Shaping a minibinder for a Clathrus columnatus lectin domain

Our target is a ricin B lectin domain-containing protein from Clathrus columnatus: MSIVRIPPGTYSIESIKYSGRVIDLQGSSPVAGTPIITFNNNSTANQIWNLQYTDEKALIFTLQAASPSSNAFSPSVSPGAKLVGTPLQLIGLQARATGGASVYQIIAPTQPGTQDLALVAGPNNGDQIEFRVLIASDPAQQWRFNSLG

Our starting binder has 81 residues: MLEEYKKELQREVEKSLELKDPTPAEEAIKKIFKKLGIPEEYASNATYLIRYAFNRGDKETARKLLENILKDLEKWKELKQ

The target site includes a hydrophobic stretch around F73, L88 and L90, a patch formed by I60 and P109 through P112, and a charged edge at D55 and K57. Binder helices 3 and 4 lie across it. All structures and binding changes here are computed, not measured in a lab. Each step modifies the template, the best design so far, which stays until something beats it.

1. We begin with Y48R/D72S. Binder Y48 rests on target V77, P109 and Q111, with hydrogen bonds to the last two, while D72 hydrogen-bonds to the backbone of target Q89 and L90. The predicted bond with the target is weaker than the template's. R48 only grazes the surface and S72 keeps just the Q89 bond, so lost contacts may be responsible.

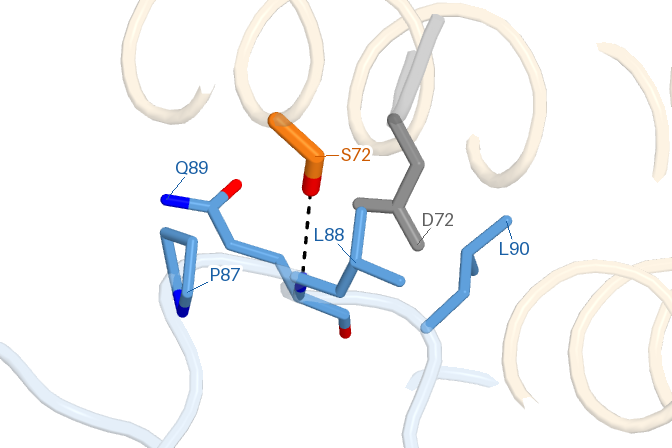
D72S beside target P87 through L90, with the old side chain gray, the new orange and target residues blue. Here and below, any dashes link polar atoms that lie close in one sampled model; the text follows the consensus of the predictions, so the two can differ.

2. Next is F33R/R51H/K75F/W76F. Binder K75 leans on target L88; R51 and W76 skim the target, and F33 makes no steady contact. The interface is predicted to bind far worse. No reliable pose emerges; perhaps arginine in place of hydrophobic F33 unsettles the fold.

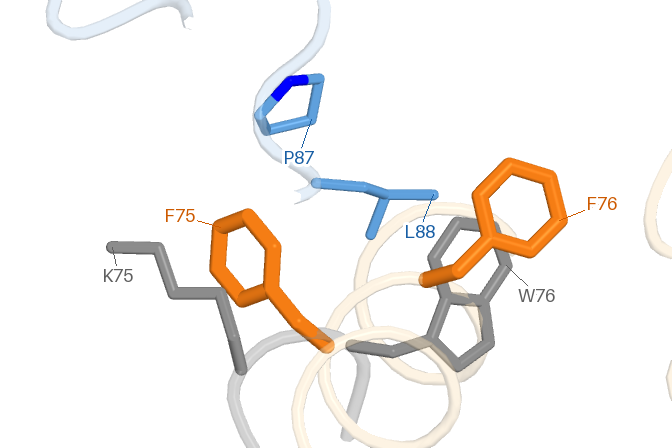
K75F and W76F beside target P87 and L88.

3. In I38V/Y48W/Y52Q/E60K, binder Y52 joins Y48 on the P109 patch and hydrogen-bonds to target Q94, E60 pairs with target K57, and I38 makes no steady contact. These changes render the modelled binder less sticky. W48 still packs, but Q52 and K60 disengage, suggesting the lost ring and salt bridge matter.

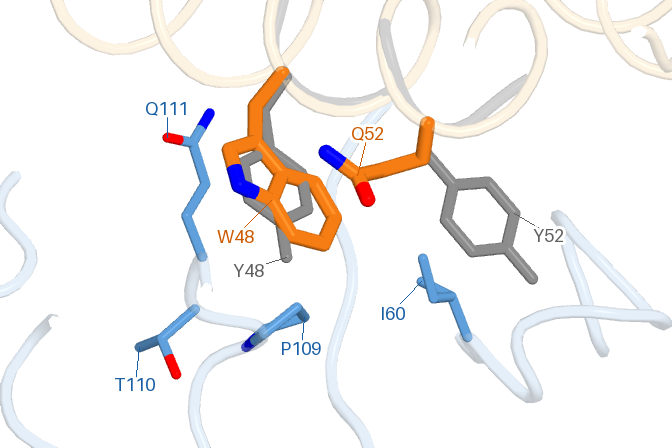
Y48W and Y52Q near target I60 and P109 through Q111, with the old binder laid onto the new pose.

4. Take A46L/Y52R. Binder A46 sits against target L90, and Y52 covers I60, P109 and T110. With these changes, we expect a much less stable complex. The pose shifts and both replacements make only glancing contact. Leucine may be too bulky here, and arginine a poor substitute for a flat ring.

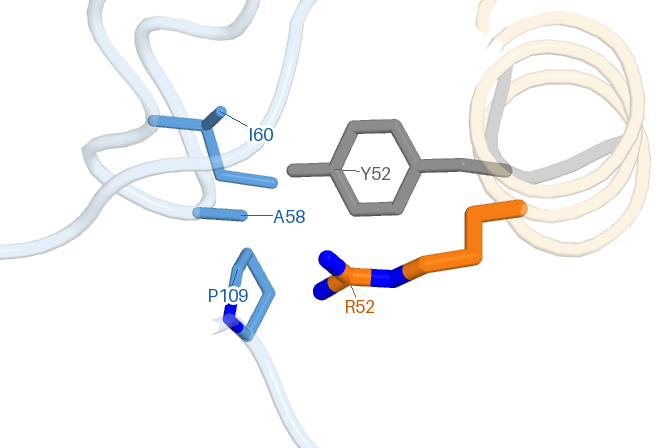
Y52R near target A58, I60 and P109, with the old binder laid onto the new pose.

5. Y48R/N68M replaces the tyrosine on target V77 and P109 and an asparagine hydrogen-bonded to target T54's backbone. Carrying these, the binder is improved in predicted binding and becomes the template. R48 again makes little contact, while M68 spans target T54, Q89 and L90. That broader, greasier contact plausibly helps, though it is not tested alone.

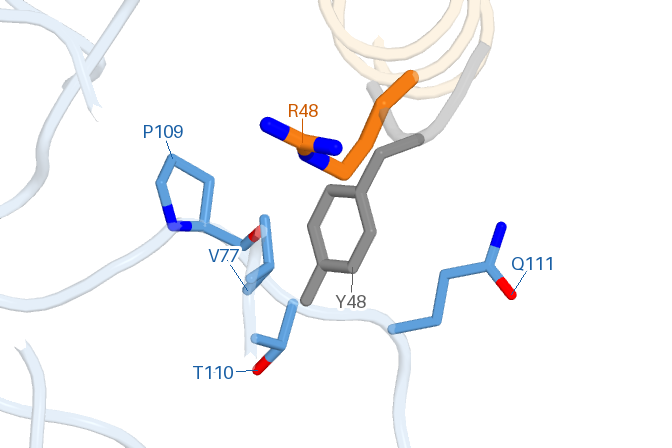
Y48R beside target V77 and P109 through Q111.

6. Now A53M/D72M. Binder A53 has no steady contact; D72 holds the target's Q89 and L90 backbone. The short version: likely much worse binding. M53 reaches target I60 and M72 meets L88 and L90, but binder L49 loses I60 and L90. The methionines may crowd the interface, and M72 cannot replace aspartate's hydrogen bonds.

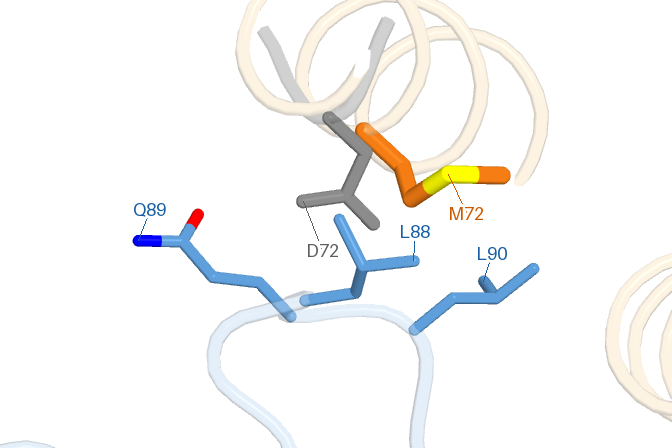
D72M beside target L88, Q89 and L90.

7. A46M/D72S alters the alanine on target L90 and that same aspartate. The computed bond is far weaker than the template's. Both new residues touch L90, but binder L49 loses it and S72 makes neither backbone bond. As in step 4, position 46 may lack room.

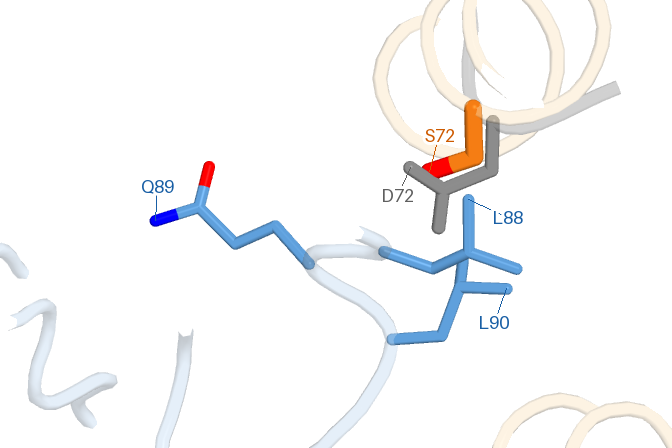
D72S beside target L88, Q89 and L90.

8. In R51F/D58E, binder R51 brushes target Q111, and loop residue D58 forms a salt bridge with target K57. The modelled interface binds far worse. E58 keeps the bridge and F51 still brushes Q111. Binder R56 loses its bridge to target D55, but the contacts hardly explain so large a drop.

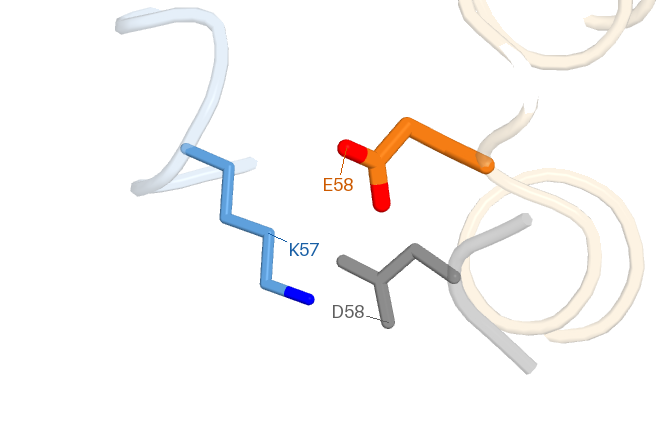
D58E beside target K57.

9. Consider E41I/R56G. Binder E41 lies on target F73 and P75, and R56 pairs with target D55. The pair makes the binder much less sticky in prediction. There is no dependable pose to inspect, but glycine removes a charge and could loosen helix 3.

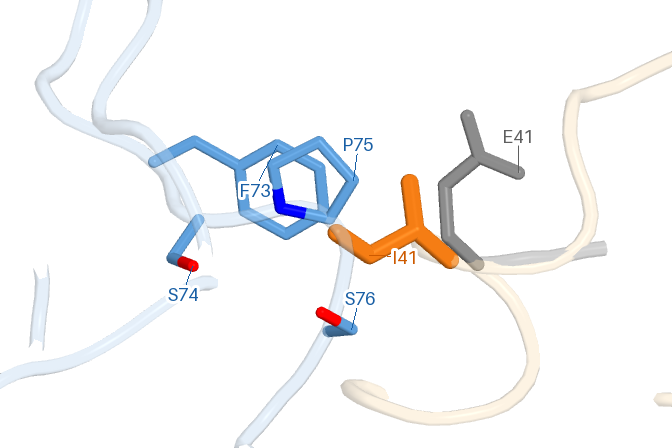
E41I near target F73 through S76, with the variant laid onto the earlier design's pose.

10. R48Y/K71R changes two lightly engaged binder residues, R48 near target V77 and P109, and K71 near Q89. The complex is expected to be less stable. Y48 recovers its packing and hydrogen bonds, R71 stays marginal, and binder L49 loses target I60. Richer contacts at one position need not improve the whole.

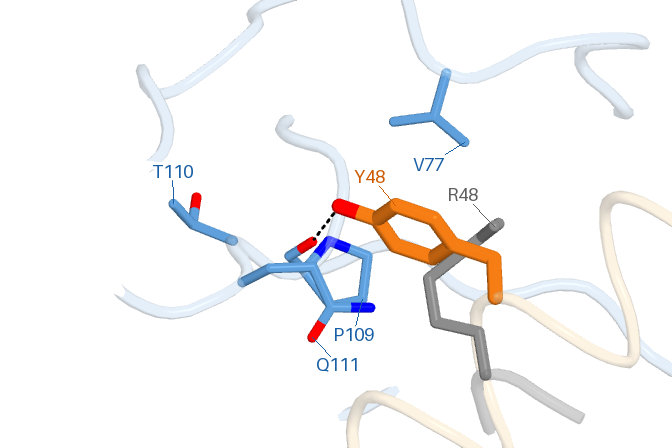
R48Y beside target V77 and P109 through Q111.

11. We turn to Y42R/N45K/A46G/R56M. Binder Y42 covers target F73, T86 and L88, N45 and A46 meet the stretch around L90, and R56 pairs with D55. Predicted binding is severely impaired. No convincing pose forms, perhaps because two positive charges now face hydrophobic surface.

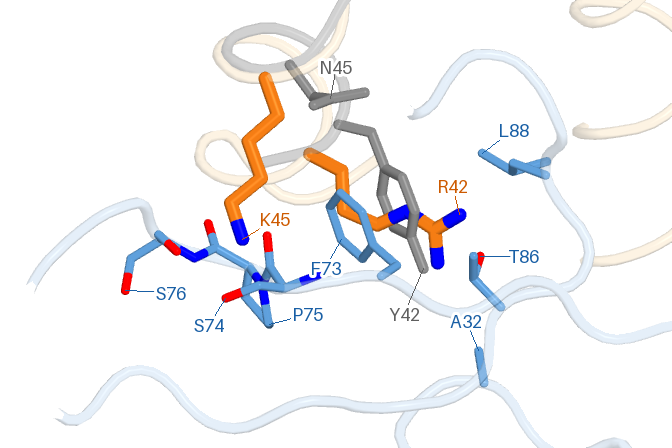
N45K and Y42R near target F73, T86 and L88, with the variant laid onto the earlier design's pose.

12. Next, L49R/Y52Q/R56E/K71N. Binder L49 nestles against target I60, L90 and I91, Y52 covers I60 and P109, R56 pairs with D55, and K71 grazes Q89. In short, binding is likely much worse. R49 trades its packing for a hydrogen bond to target T54, Q52 scarcely engages, and E56 puts negative charge near D55. Each could contribute.

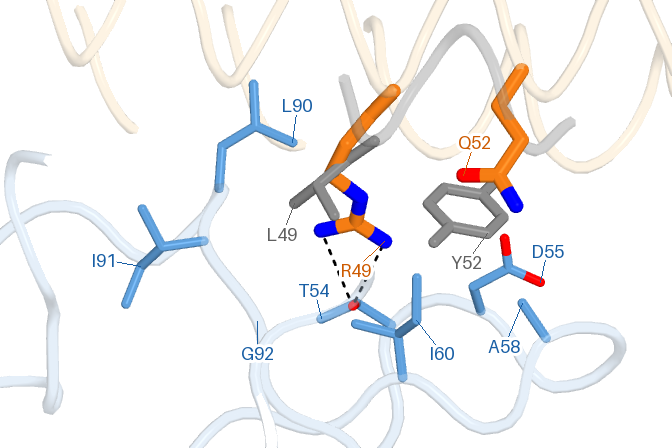
L49R and Y52Q near target T54, D55, I60 and L90.

13. Y52T/D72G shortens the binder's ring on target I60 and P109 and removes its aspartate at the Q89 and L90 backbone. The predicted bond is much weaker than the template's. Both replacements hardly reach the target, so two anchors are probably lost together.

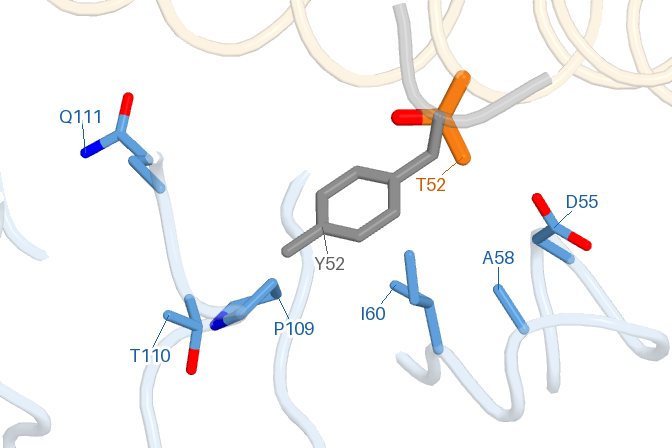
Y52T near target D55, A58, I60 and P109.

14. In R51L/R56P/K71I/L79F, binder R56 pairs with target D55, L79 rests on P87, and R51 and K71 are peripheral. The computed interface binds far worse. The pose is unresolved; proline, which lacks a backbone NH, may disrupt helix 3.

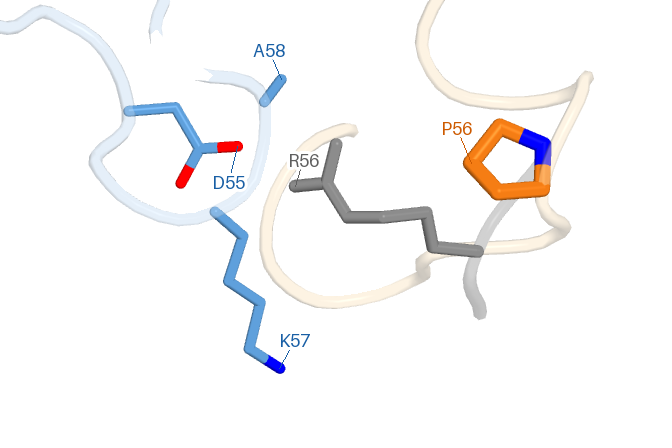
R56P beside target D55, K57 and A58.

15. Now Y42A/L49I. Binder Y42 covers target F73 and L88 and hydrogen-bonds to T86; L49 touches I60, L90 and I91. These changes leave the modelled binder far less sticky. A42 loses most of that contact and I49 misses I60. The missing ring seems the likelier cause, though neither change is isolated.

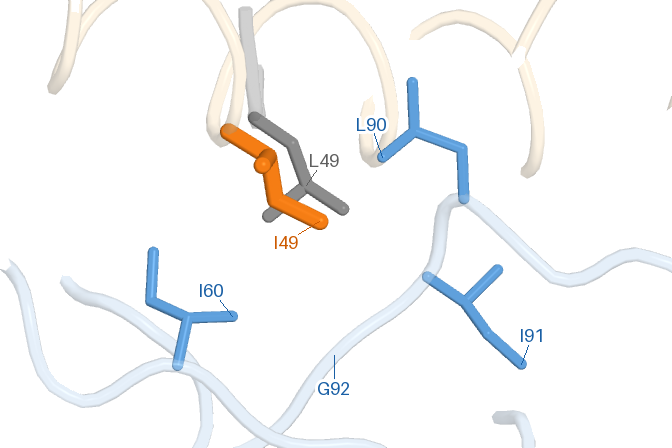
L49I beside target I60, L90, I91 and G92.

16. Take L17F/N45A/L70I/D72S. Binder N45 touches target F73 and I91, both it and D72 hydrogen-bond to the target backbone around L90, and L17 and L70 make no steady contact. The complex is predicted to be more stable, and this becomes the template. A45 packs on F73 and L90, S72 keeps the Q89 bond, and binder R48 now hydrogen-bonds to target S74's backbone. Smaller side chains may seat the helices better, but D72S also appears in two losing steps, so context seems to matter.

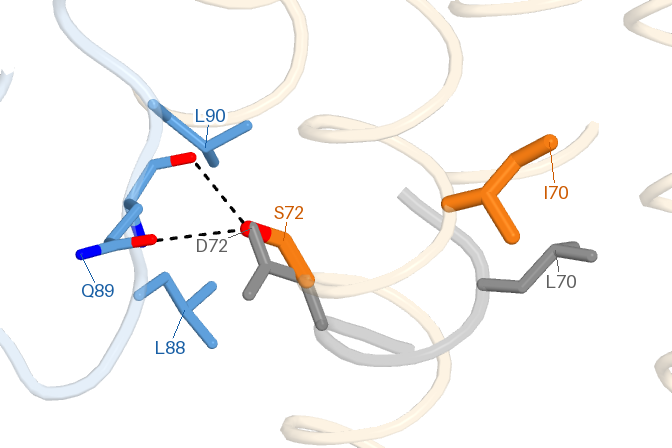
D72S and L70I near target L88, Q89 and L90.

17. With F33M/D58L/K75H/W76F, we replace binder D58, paired with target K57, K75 on L88, and F33 and W76, which skim L90 and L88. Computed binding is impaired relative to the template. H75 and F76 both pack on L88, but L58 cannot form the salt bridge, which may outweigh that packing.

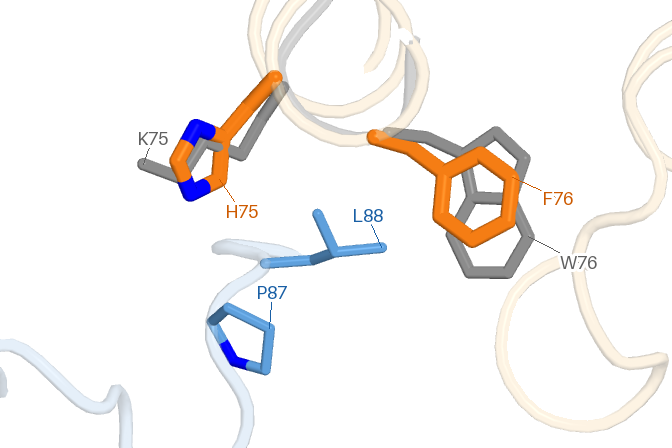
K75H and W76F beside target P87 and L88.

18. In I32V/R48Y/N55D/M68L, binder R48 engages target S74, S76 and V77, N55 hydrogen-bonds to Q111, M68 touches T54 and Q89, and I32 has no steady contact. The short version: likely far worse binding. L68 keeps its partners, Y48 swaps the S74 bond for bonds to P109 and Q111, and D55 of the binder loses its hydrogen bond. The cause is unclear, though tyrosine again accompanies a decline.

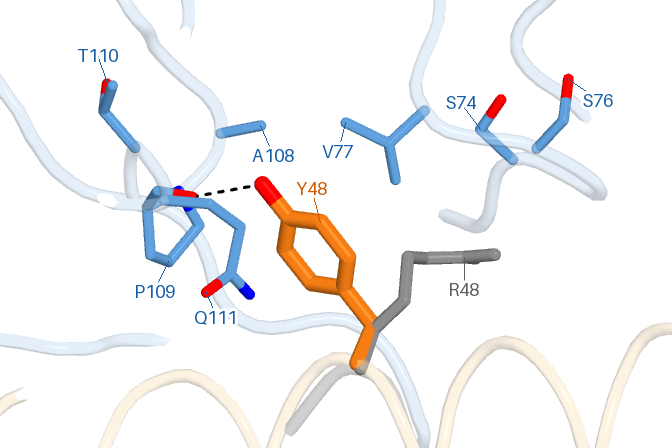
R48Y near target S74, S76, V77 and P109 through Q111.

19. L49N/S72L changes two binder residues on target L90, with S72 also bonded to Q89's backbone. The predicted bond is far weaker than the template's. N49 trades packing for a hydrogen bond to L90's backbone, while L72 packs but loses the Q89 bond. Polar and greasy groups seem to be in each other's places.

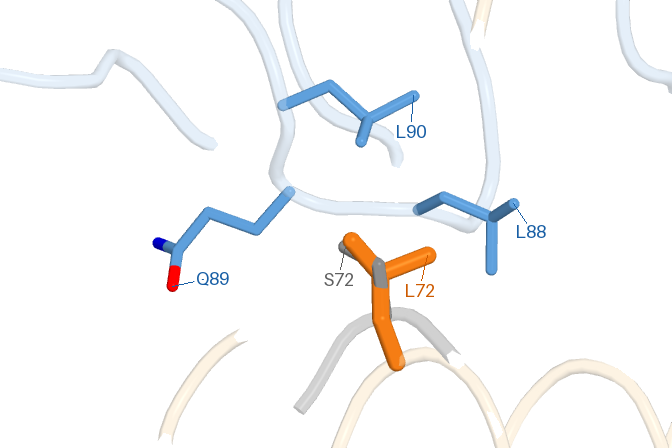
S72L beside target L88, Q89 and L90.

The best design is that of step 16, carrying L17F/N45A/Y48R/N68M/L70I/D72S, with a confidently modelled interface and far better predicted binding than the start: MLEEYKKELQREVEKSFELKDPTPAEEAIKKIFKKLGIPEEYASAATRLIRYAFNRGDKETARKLLEMIIKSLEKWKELKQ

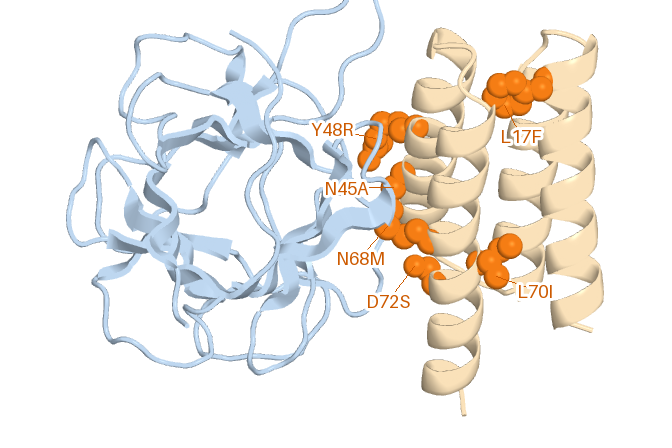
The final complex, target pale blue and binder pale orange, with side chains that differ from the start as orange spheres.

So what does this target want? Changes always come in groups here, so these are inferences. The predictions favor binder tyrosines at 42, over target F73 and L88, and at 52, over I60 and P109. Around target L90 they favor leucine at 49, small alanines at 45 and 46, and serine or aspartate at 72 to hydrogen-bond with the backbone. They also favor methionine at 68, against target T54 and Q89, and in that company arginine at 48.

At the rim, the predictions favor keeping binder D58 opposite target K57, N55 beside Q111, and the arginines at 51 and 56, although these two make little contact in the final model. They disfavor bulk at 46, greasy side chains or glycine at 72, polar ones at 49, and the loss of the ring at 42 or 52.